The target is a helix-turn-helix domain-containing protein.

Target sequence: MSKEGAAGVSKTRTSFYRRLYLAHLIATGTDTVVAIMAATGMPRRTAQDTLSALAELDLLCEFEQTPGARHQQGHYRISDWGPINPAWVAAHIDQIRQTLGYP

Starting minibinder: SKEAIKIVRKYREEAKKAIKEGDPDEIEDILEDFLMELDIDEDDELFRPFLRFAALLIRFKKKGFSPDDRERFLKAAERFFRKLERILERRES

Predicted structure:
Amino acid sequence: MSKEGAAGVSKTRTSFYRRLYLAHLIATGTDTVVAIMAATGMPRRTAQDTLSALAELDLLCEFEQTPGARHQQGHYRISDWGPINPAWVAAHIDQIRQTLGYP
Amino acid sequence: SKEAIKIVRKYREEAKKAIKEGDPDEIEDILEDFLMELDIDEDDELFRPFLRFAALLIRFKKKGFSPDDRERFLKAAERFFRKLERILERRES
Repeated sequence: MSKEGAAGVSKTRTSFYRRLYLAHLIATGTDTVVAIMAATGMPRRTAQDTLSALAELDLLCEFEQTPGARHQQGHYRISDWGPINPAWVAAHIDQIRQTLGYP
Repeated sequence: SKEAIKIVRKYREEAKKAIKEGDPDEIEDILEDFLMELDIDEDDELFRPFLRFAALLIRFKKKGFSPDDRERFLKAAERFFRKLERILERRES
């Protein structure tokens, strides 16, 4: 059964919107796992899985390790949006956030 | 466990030092290390306190982390780590 038919937003839409939202957060300065978790409330595993899944959209997200940092510290950067229109995402970001239930 | 309490106490001292030095990127790095070492999942009692504290850091970082912000954040950090210690000590008893 489609989740859309039962109670609301489909898993396909939710998964897609989450990826767009994380890409937008990274592009606008929320670019570490801790910052993403703080902004969204998602657990660490969800944040890491969603970051890994950006490549499924042909969206290139790279990790830039901080020189001299403790162990694997750094930040993420969107190096290529691929087929995704970042202006569209930014223009619809409030709708995307609300659909995901993020603060 | 006693190992978790030791981890919390270690990161409390590291965080307090970084807060007093006014380096919010170092504080964030410390929180990332803490998160990885303690491995808090979403069902853990520690998860929501961690998120609230992380959110407070990110907000102060965006504001510029003034000396007044550092003092307020230091008090918040003391409350956060004390709360984690109390939760973990209860689990040990």

All structures here are computed models, and every binding outcome is a prediction drawn from them rather than a measurement.

## Round 1: Leu51→Phe and Ala54→Gln

With Leu51→Phe and Ala54→Gln, the predicted interface is far worse than that of the starting design, which remains the current lead. In the binder's third helix, Leu51 rests against target Met37 and Gly41, while Ala54 grazes target Val34 and Ala38. The mutant cannot be placed reliably on the target. Added bulk or polarity may disturb this nonpolar patch, but the two mutations cannot be judged separately.

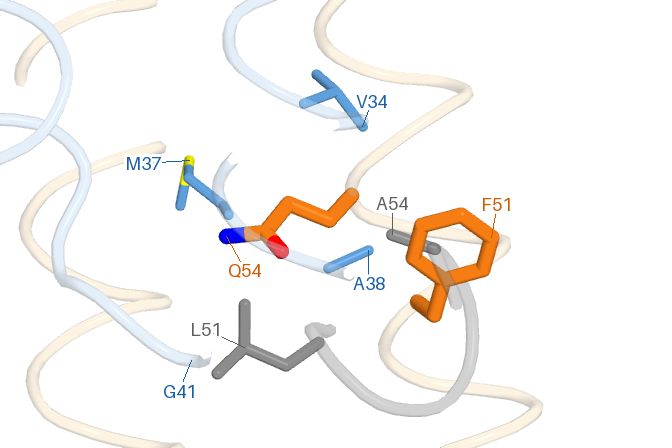
Leu51→Phe and Ala54→Gln near target Val34, Met37, Ala38 and Gly41, with old side chains gray, new ones orange and target residues blue. Each close-up shows one of several predicted models, with close polar atoms joined by dashes; the text counts only contacts that most of the models share.

## Round 2: Ile30→Phe

Ile30→Phe has a negative effect on predicted binding and is dropped. Ile30, in the second helix, only brushes target Arg70, and Phe finds no lasting contact. Binder Leu31 and Phe50 gain packing, but Glu28 leaves target Val34 and Asp33 loses its hydrogen bond to target His71. The larger ring may shift how the helix sits.

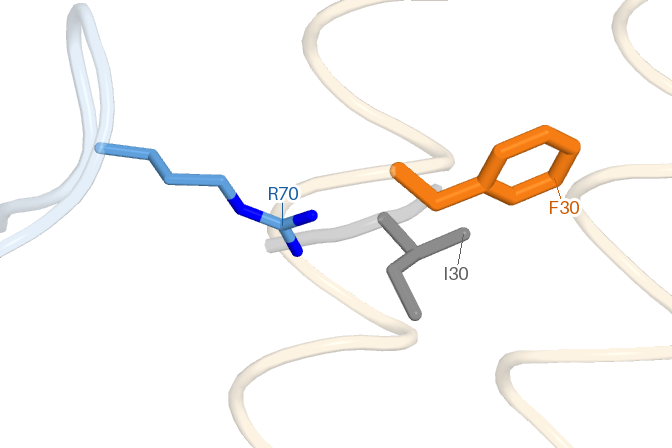
Ile30→Phe beside target Arg70.

## Round 3: Glu89→Arg

After Glu89→Arg, modelled binding is about the same, and the lead stands. Neither side chain at this fourth-helix position holds a contact with the target, which probably explains why reversing the charge matters little. Binder Asp33 loses its hydrogen bond to target Gln73 at no evident cost.

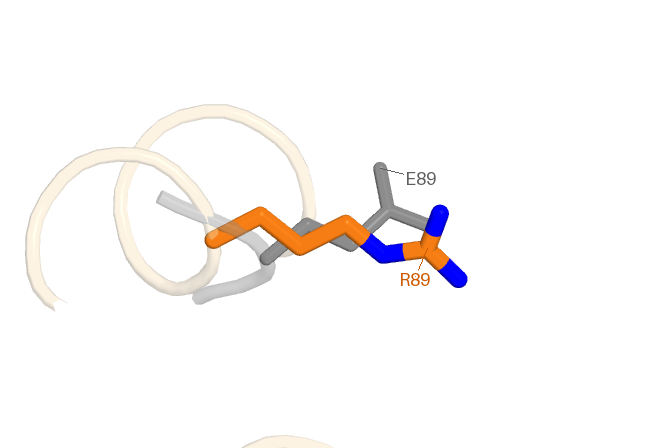
Glu89→Arg, with no target residue close enough to draw.

## Round 4: Leu31→Ile

Leu31→Ile is predicted to have little effect on binding and is not kept. The second-helix Leu just reaches target Val34, and the equally nonpolar Ile gives up that marginal touch. Binder Met36 gains packing against target Arg44, while Asp33 again lets go of target Gln73.

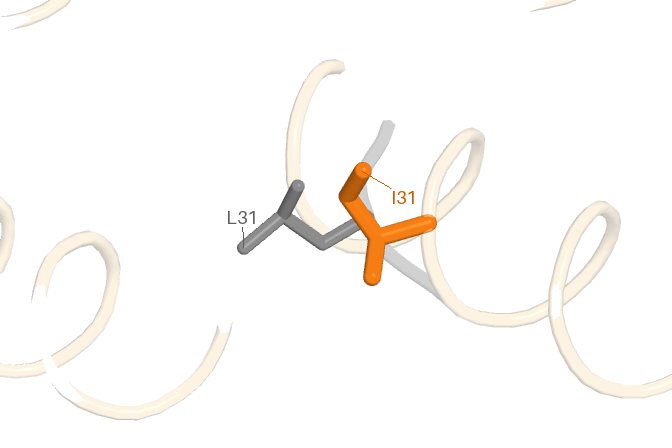
Leu31→Ile, with no target residue within drawing range.

## Round 5: Glu28→Gly

The Glu28→Gly variant is expected to bind less strongly, so it is set aside. In the second helix, Glu28 hydrogen-bonds to target Thr32 and lies against both Thr32 and Val34. Gly has no side chain to do either, and may also loosen the helix. Binder Glu32 picks up hydrogen bonds to target Thr32 and the backbone of Val33 and Val34, apparently without making up the loss. Binder Asp33 also loses its bond to target His71.

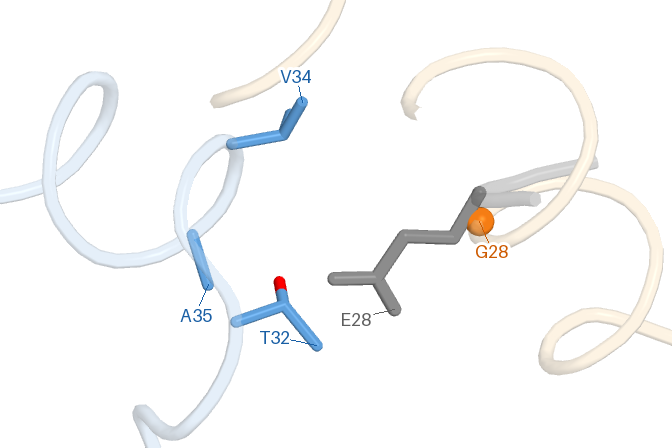
Glu28→Gly near target Thr32, Val34 and Ala35.

## Round 6: Ala54→His

For Ala54→His, computed binding strength falls sharply, and the lead is unchanged. Ala sits lightly against target Val34 and Ala38, whereas the His variant has no dependable bound arrangement. A rigid, polar ring probably fits poorly against these hydrocarbon side chains.

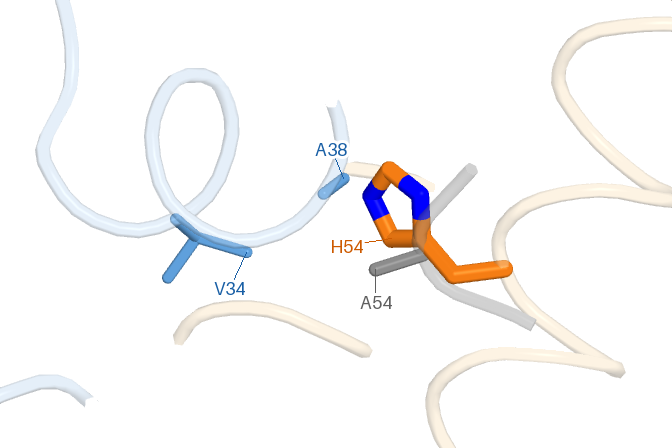
Ala54→His facing target Val34 and Ala38.

## Round 7: Phe50→Gln

Phe50→Gln gives a predicted interface far worse than the current lead's and is discarded. Phe50, in the third helix, only skims target Met37, and Gln makes no persistent contact. So small a loss hardly explains the drop. The position may need a nonpolar residue to support the binder's own packing.

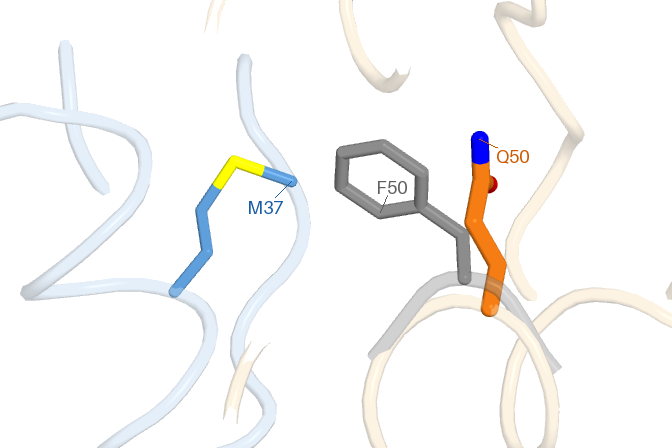
Phe50→Gln beside target Met37.

## Round 8: Ala54→Leu

The predicted effect of Ala54→Leu is roughly neutral, and Ala stays. Leu packs against target Val34, which Ala only grazes. Binder Met36 gains contact with target Arg44, and Asp33 loses its bond to target Gln73. Since Leu is tolerated, the trouble with His seems to be polarity or shape rather than size alone.

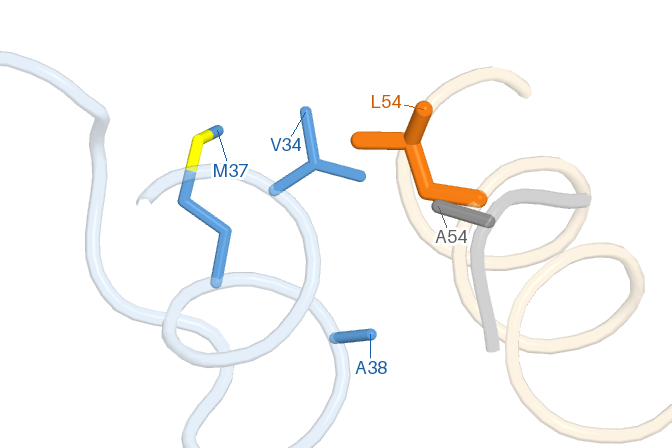
Ala54→Leu near target Val34, Met37 and Ala38.

## Round 9: Phe50→His and Leu51→Phe

Following Phe50→His and Leu51→Phe, predicted binding is greatly reduced, and neither is kept. The original residues both face target Met37, with Leu51 also covering Gly41, but the mutant yields no trustworthy complex. A more polar residue at 50 or a bulkier one at 51 could each be responsible.

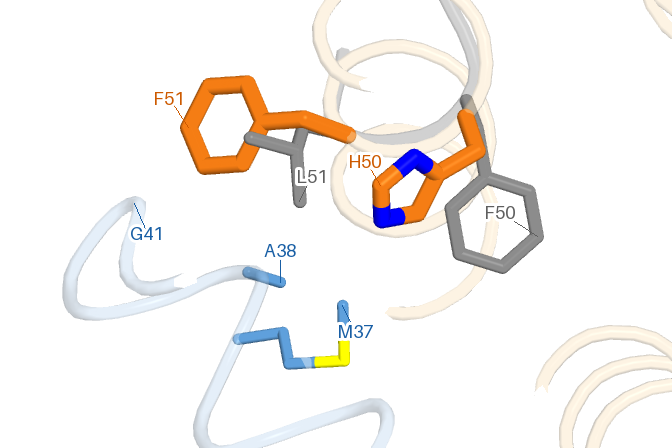
Phe50→His and Leu51→Phe near target Met37, Ala38 and Gly41.

## Round 10: Glu32→Asp and Leu51→Phe

Together, Glu32→Asp and Leu51→Phe greatly weaken modelled binding, so the lead holds. In the second helix, Asp32 keeps Glu's contact with target Val34 and adds a salt bridge to Arg44. Phe51 retains target Met37 and Gly41 and also reaches Ala38. Meanwhile, in the binder's loop, Asp39 loses its salt bridge to target Arg44, and Asp41 replaces Glu42 against target Pro43. The new contacts may come at the price of displacing this loop.

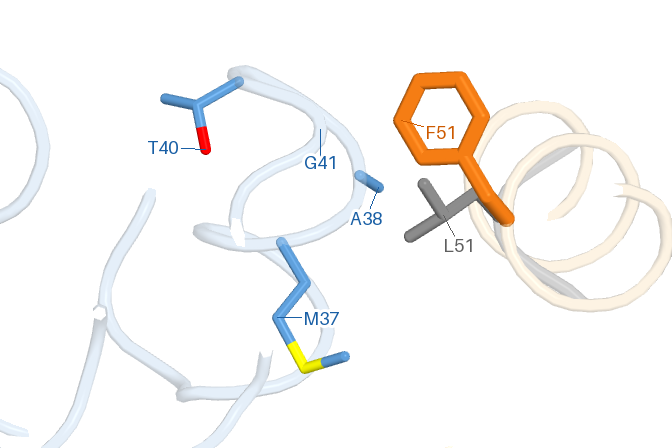
Leu51→Phe among target Met37, Ala38, Thr40 and Gly41.

## Round 11: Asp33→Asn

The Asp33→Asn variant is expected to bind about as strongly and is not adopted. Asp33, in the second helix, packs against target His71 and hydrogen-bonds to it and to Gln73. Asn keeps only the bond to His71, suggesting that the charge and the Gln73 bond are dispensable.

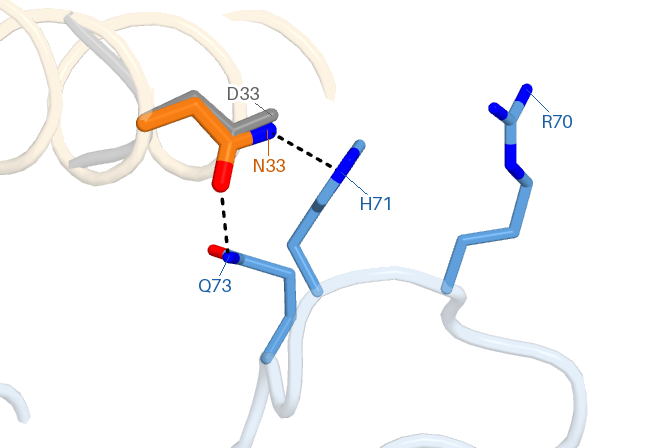
Asp33→Asn near target Arg70, His71 and Gln73.

## Round 12: Asp29→Arg

With Asp29→Arg, predicted binding strength holds about level, and the lead is retained. Both side chains lie against target Gln73 from the second helix, though binder Asp33 stops packing on target His71. Charge seems to matter little at this spot.

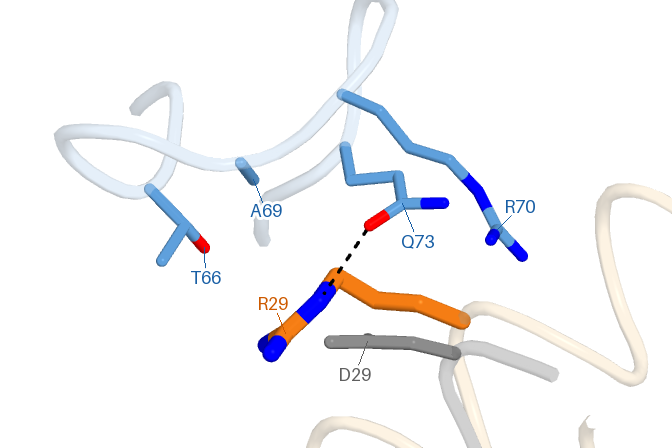
Asp29→Arg near target Thr66, Ala69, Arg70 and Gln73.

## Round 13: Ile30→Thr and Phe50→Arg

The interface predicted for Ile30→Thr with Phe50→Arg is far worse than the current lead's, and both are dropped. Ile30 and Phe50 make only glancing contact with target Arg70 and Met37, respectively, yet the mutant cannot be positioned with confidence. This fits a need for nonpolar character at 50, although Thr30 may contribute.

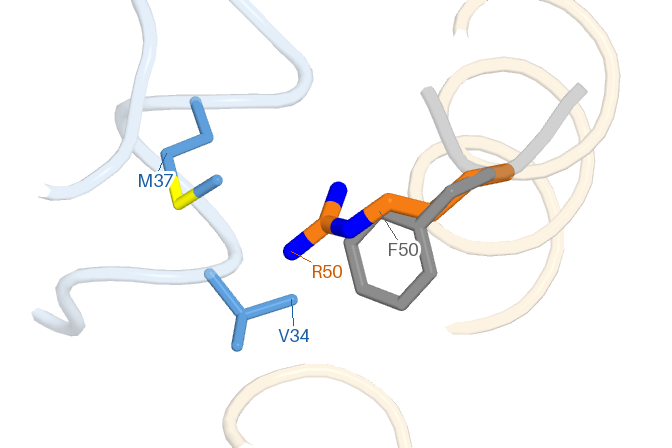
Phe50→Arg near target Val34 and Met37.

## Round 14: Phe50→Leu

Phe50→Leu has a positive effect on predicted binding, and this variant becomes the current lead. Leu gives up Phe's faint touch on target Met37 and has no stable contact of its own. Binder Ile58, already against target Ala35, now also packs on Val34, while binder Leu35 stops packing on target Arg44. The benefit looks indirect: a smaller residue that is still nonpolar may let the third helix settle better.

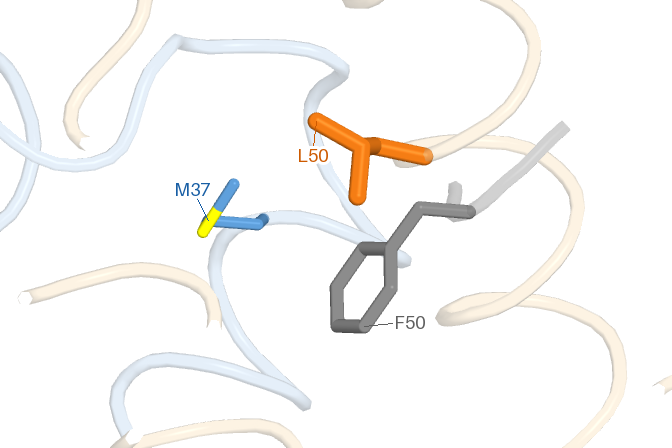
Phe50→Leu beside target Met37.

## Round 15: Leu51→Phe and Ile58→Val

After Leu51→Phe and Ile58→Val, computed binding is much reduced, so the Leu50 lead stays. Phe51 again adds target Ala38 to Met37 and Gly41. Further along the third helix, the shorter Val58 meets target Ala38 in place of Val34 and Ala35, and binder Leu35 gains a backbone hydrogen bond to target Arg44. Phe51 is never tested alone, but its presence in several much poorer variants suggests that the ring is a bad fit.

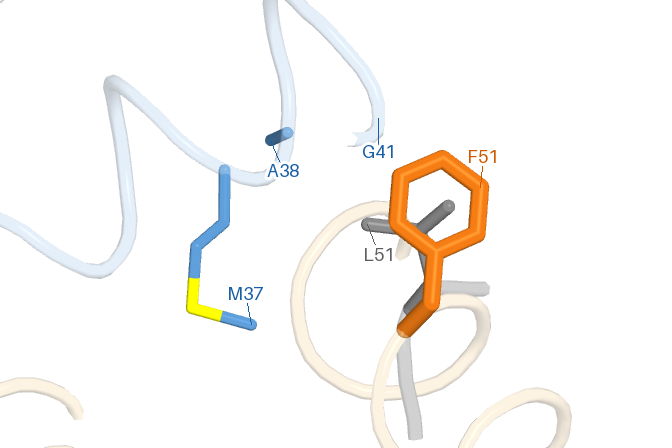
Leu51→Phe against target Met37, Ala38 and Gly41.

## Round 16: Glu32→Tyr

Glu32→Tyr improves predicted binding and joins Leu50 in the current lead. Where Glu rests on target Val34, Tyr packs against Val33 and hydrogen-bonds to Gln48. Binder Leu35 also gains a backbone hydrogen bond to target Arg44. Tyr plausibly suits this mixed surface because its ring can cover a nonpolar side chain while its hydroxyl reaches a polar one.

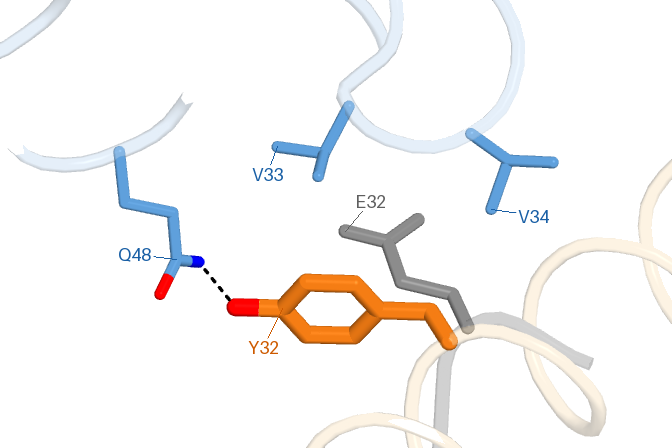
Glu32→Tyr near target Val33, Val34 and Gln48.

## Round 17: Asp29→Gln and Ala55→Arg

The variant with Asp29→Gln and Ala55→Arg is expected to bind more strongly, and both mutations carry forward. In the preceding lead, Asp29 hydrogen-bonds to target His71 and packs on His71 and Gln73, whereas Gln keeps only the Gln73 contact. In the third helix, Ala55 scarcely reaches target Ala38, but the long Arg packs against it and hydrogen-bonds to its backbone. Binder Phe47 gains target Met42, while Leu51 loses target Met37. The Arg contacts offer a plausible explanation, though neither mutation is isolated.

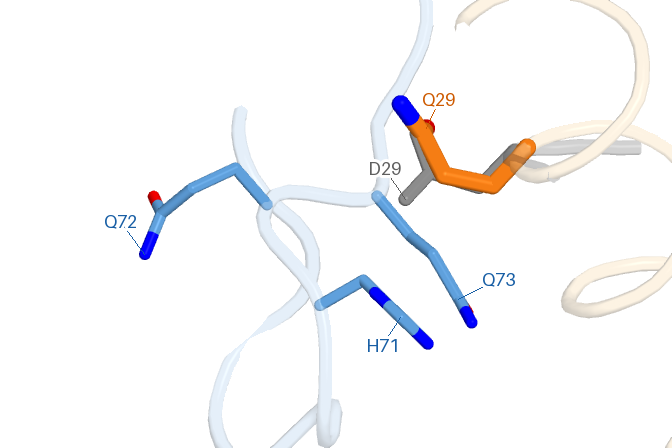
Asp29→Gln near target His71, Gln72 and Gln73.

## Round 18: Gln29→Asp and Ile58→Ala

With Gln29→Asp and Ile58→Ala, predicted binding strength declines, and neither is kept. Asp29 regains packing on target His71 alongside Gln73. Ile58 spans target Val34, Ala35 and Ala38, whereas Ala only grazes Ala38. Binder Leu31 gains target Val34, but Tyr32 stops packing on target Gln48. Lost nonpolar coverage at 58 is a likely cause, although the reversion at 29 may share in it.

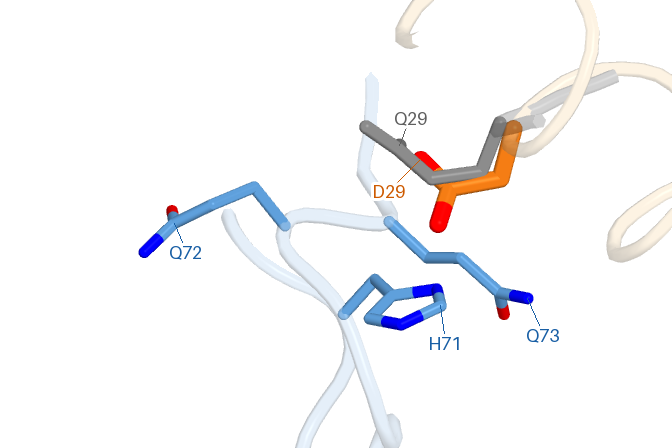
Gln29→Asp near target His71, Gln72 and Gln73.

## The resulting design

The best design comes from round 17 and carries Asp29→Gln, Glu32→Tyr, Phe50→Leu and Ala55→Arg. Its interface is modelled with confidence, and its predicted binding is far better than the starting design's.

Final sequence: SKEAIKIVRKYREEAKKAIKEGDPDEIEQILYDFLMELDIDEDDELFRPLLRFARLLIRFKKKGFSPDDRERFLKAAERFFRKLERILERRES

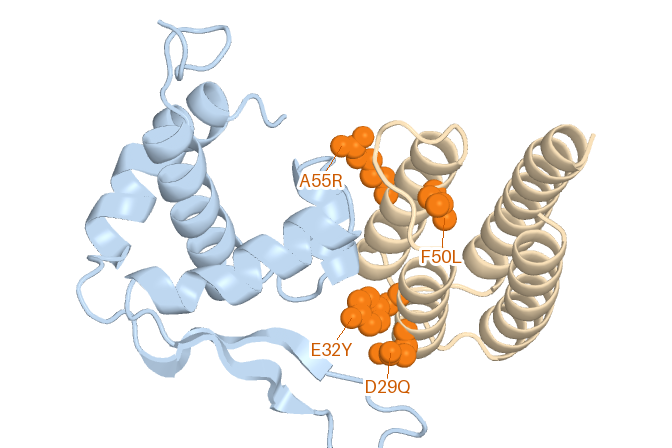
The final complex, with the target pale blue, the binder pale orange and side chains that differ from the start as orange spheres.

## What the target wants

The predictions favor well-fitted nonpolar side chains along the target stretch from Val33 to Pro43. Binder Ile58 covers target Val34, Ala35 and Ala38, Leu35 meets Met37, Leu51 meets Gly41, and Phe47 lies on Met42 and Pro43. Leu does best of the residues tried at 50 despite lacking a steady contact, and 54 accepts Ala or Leu.

Around this patch, the models favor side chains that both pack and hydrogen-bond: binder Glu28 at target Thr32, Tyr32 at Val33 and Gln48, and probably Arg55 at Ala38. Acidic binder residues pair with target arginines, Glu26 with Arg70 and Asp39 with Arg44 and Arg45, though neither position is tested by mutation. Binder positions 29, 31, 33 and 89 tolerate the single mutations tried.

The predictions argue against polar residues at 50 or 54, Gly at 28 and Phe at 30. Phe at 51 and shorter side chains at 58 also look unfavorable, though that evidence comes only from paired mutations.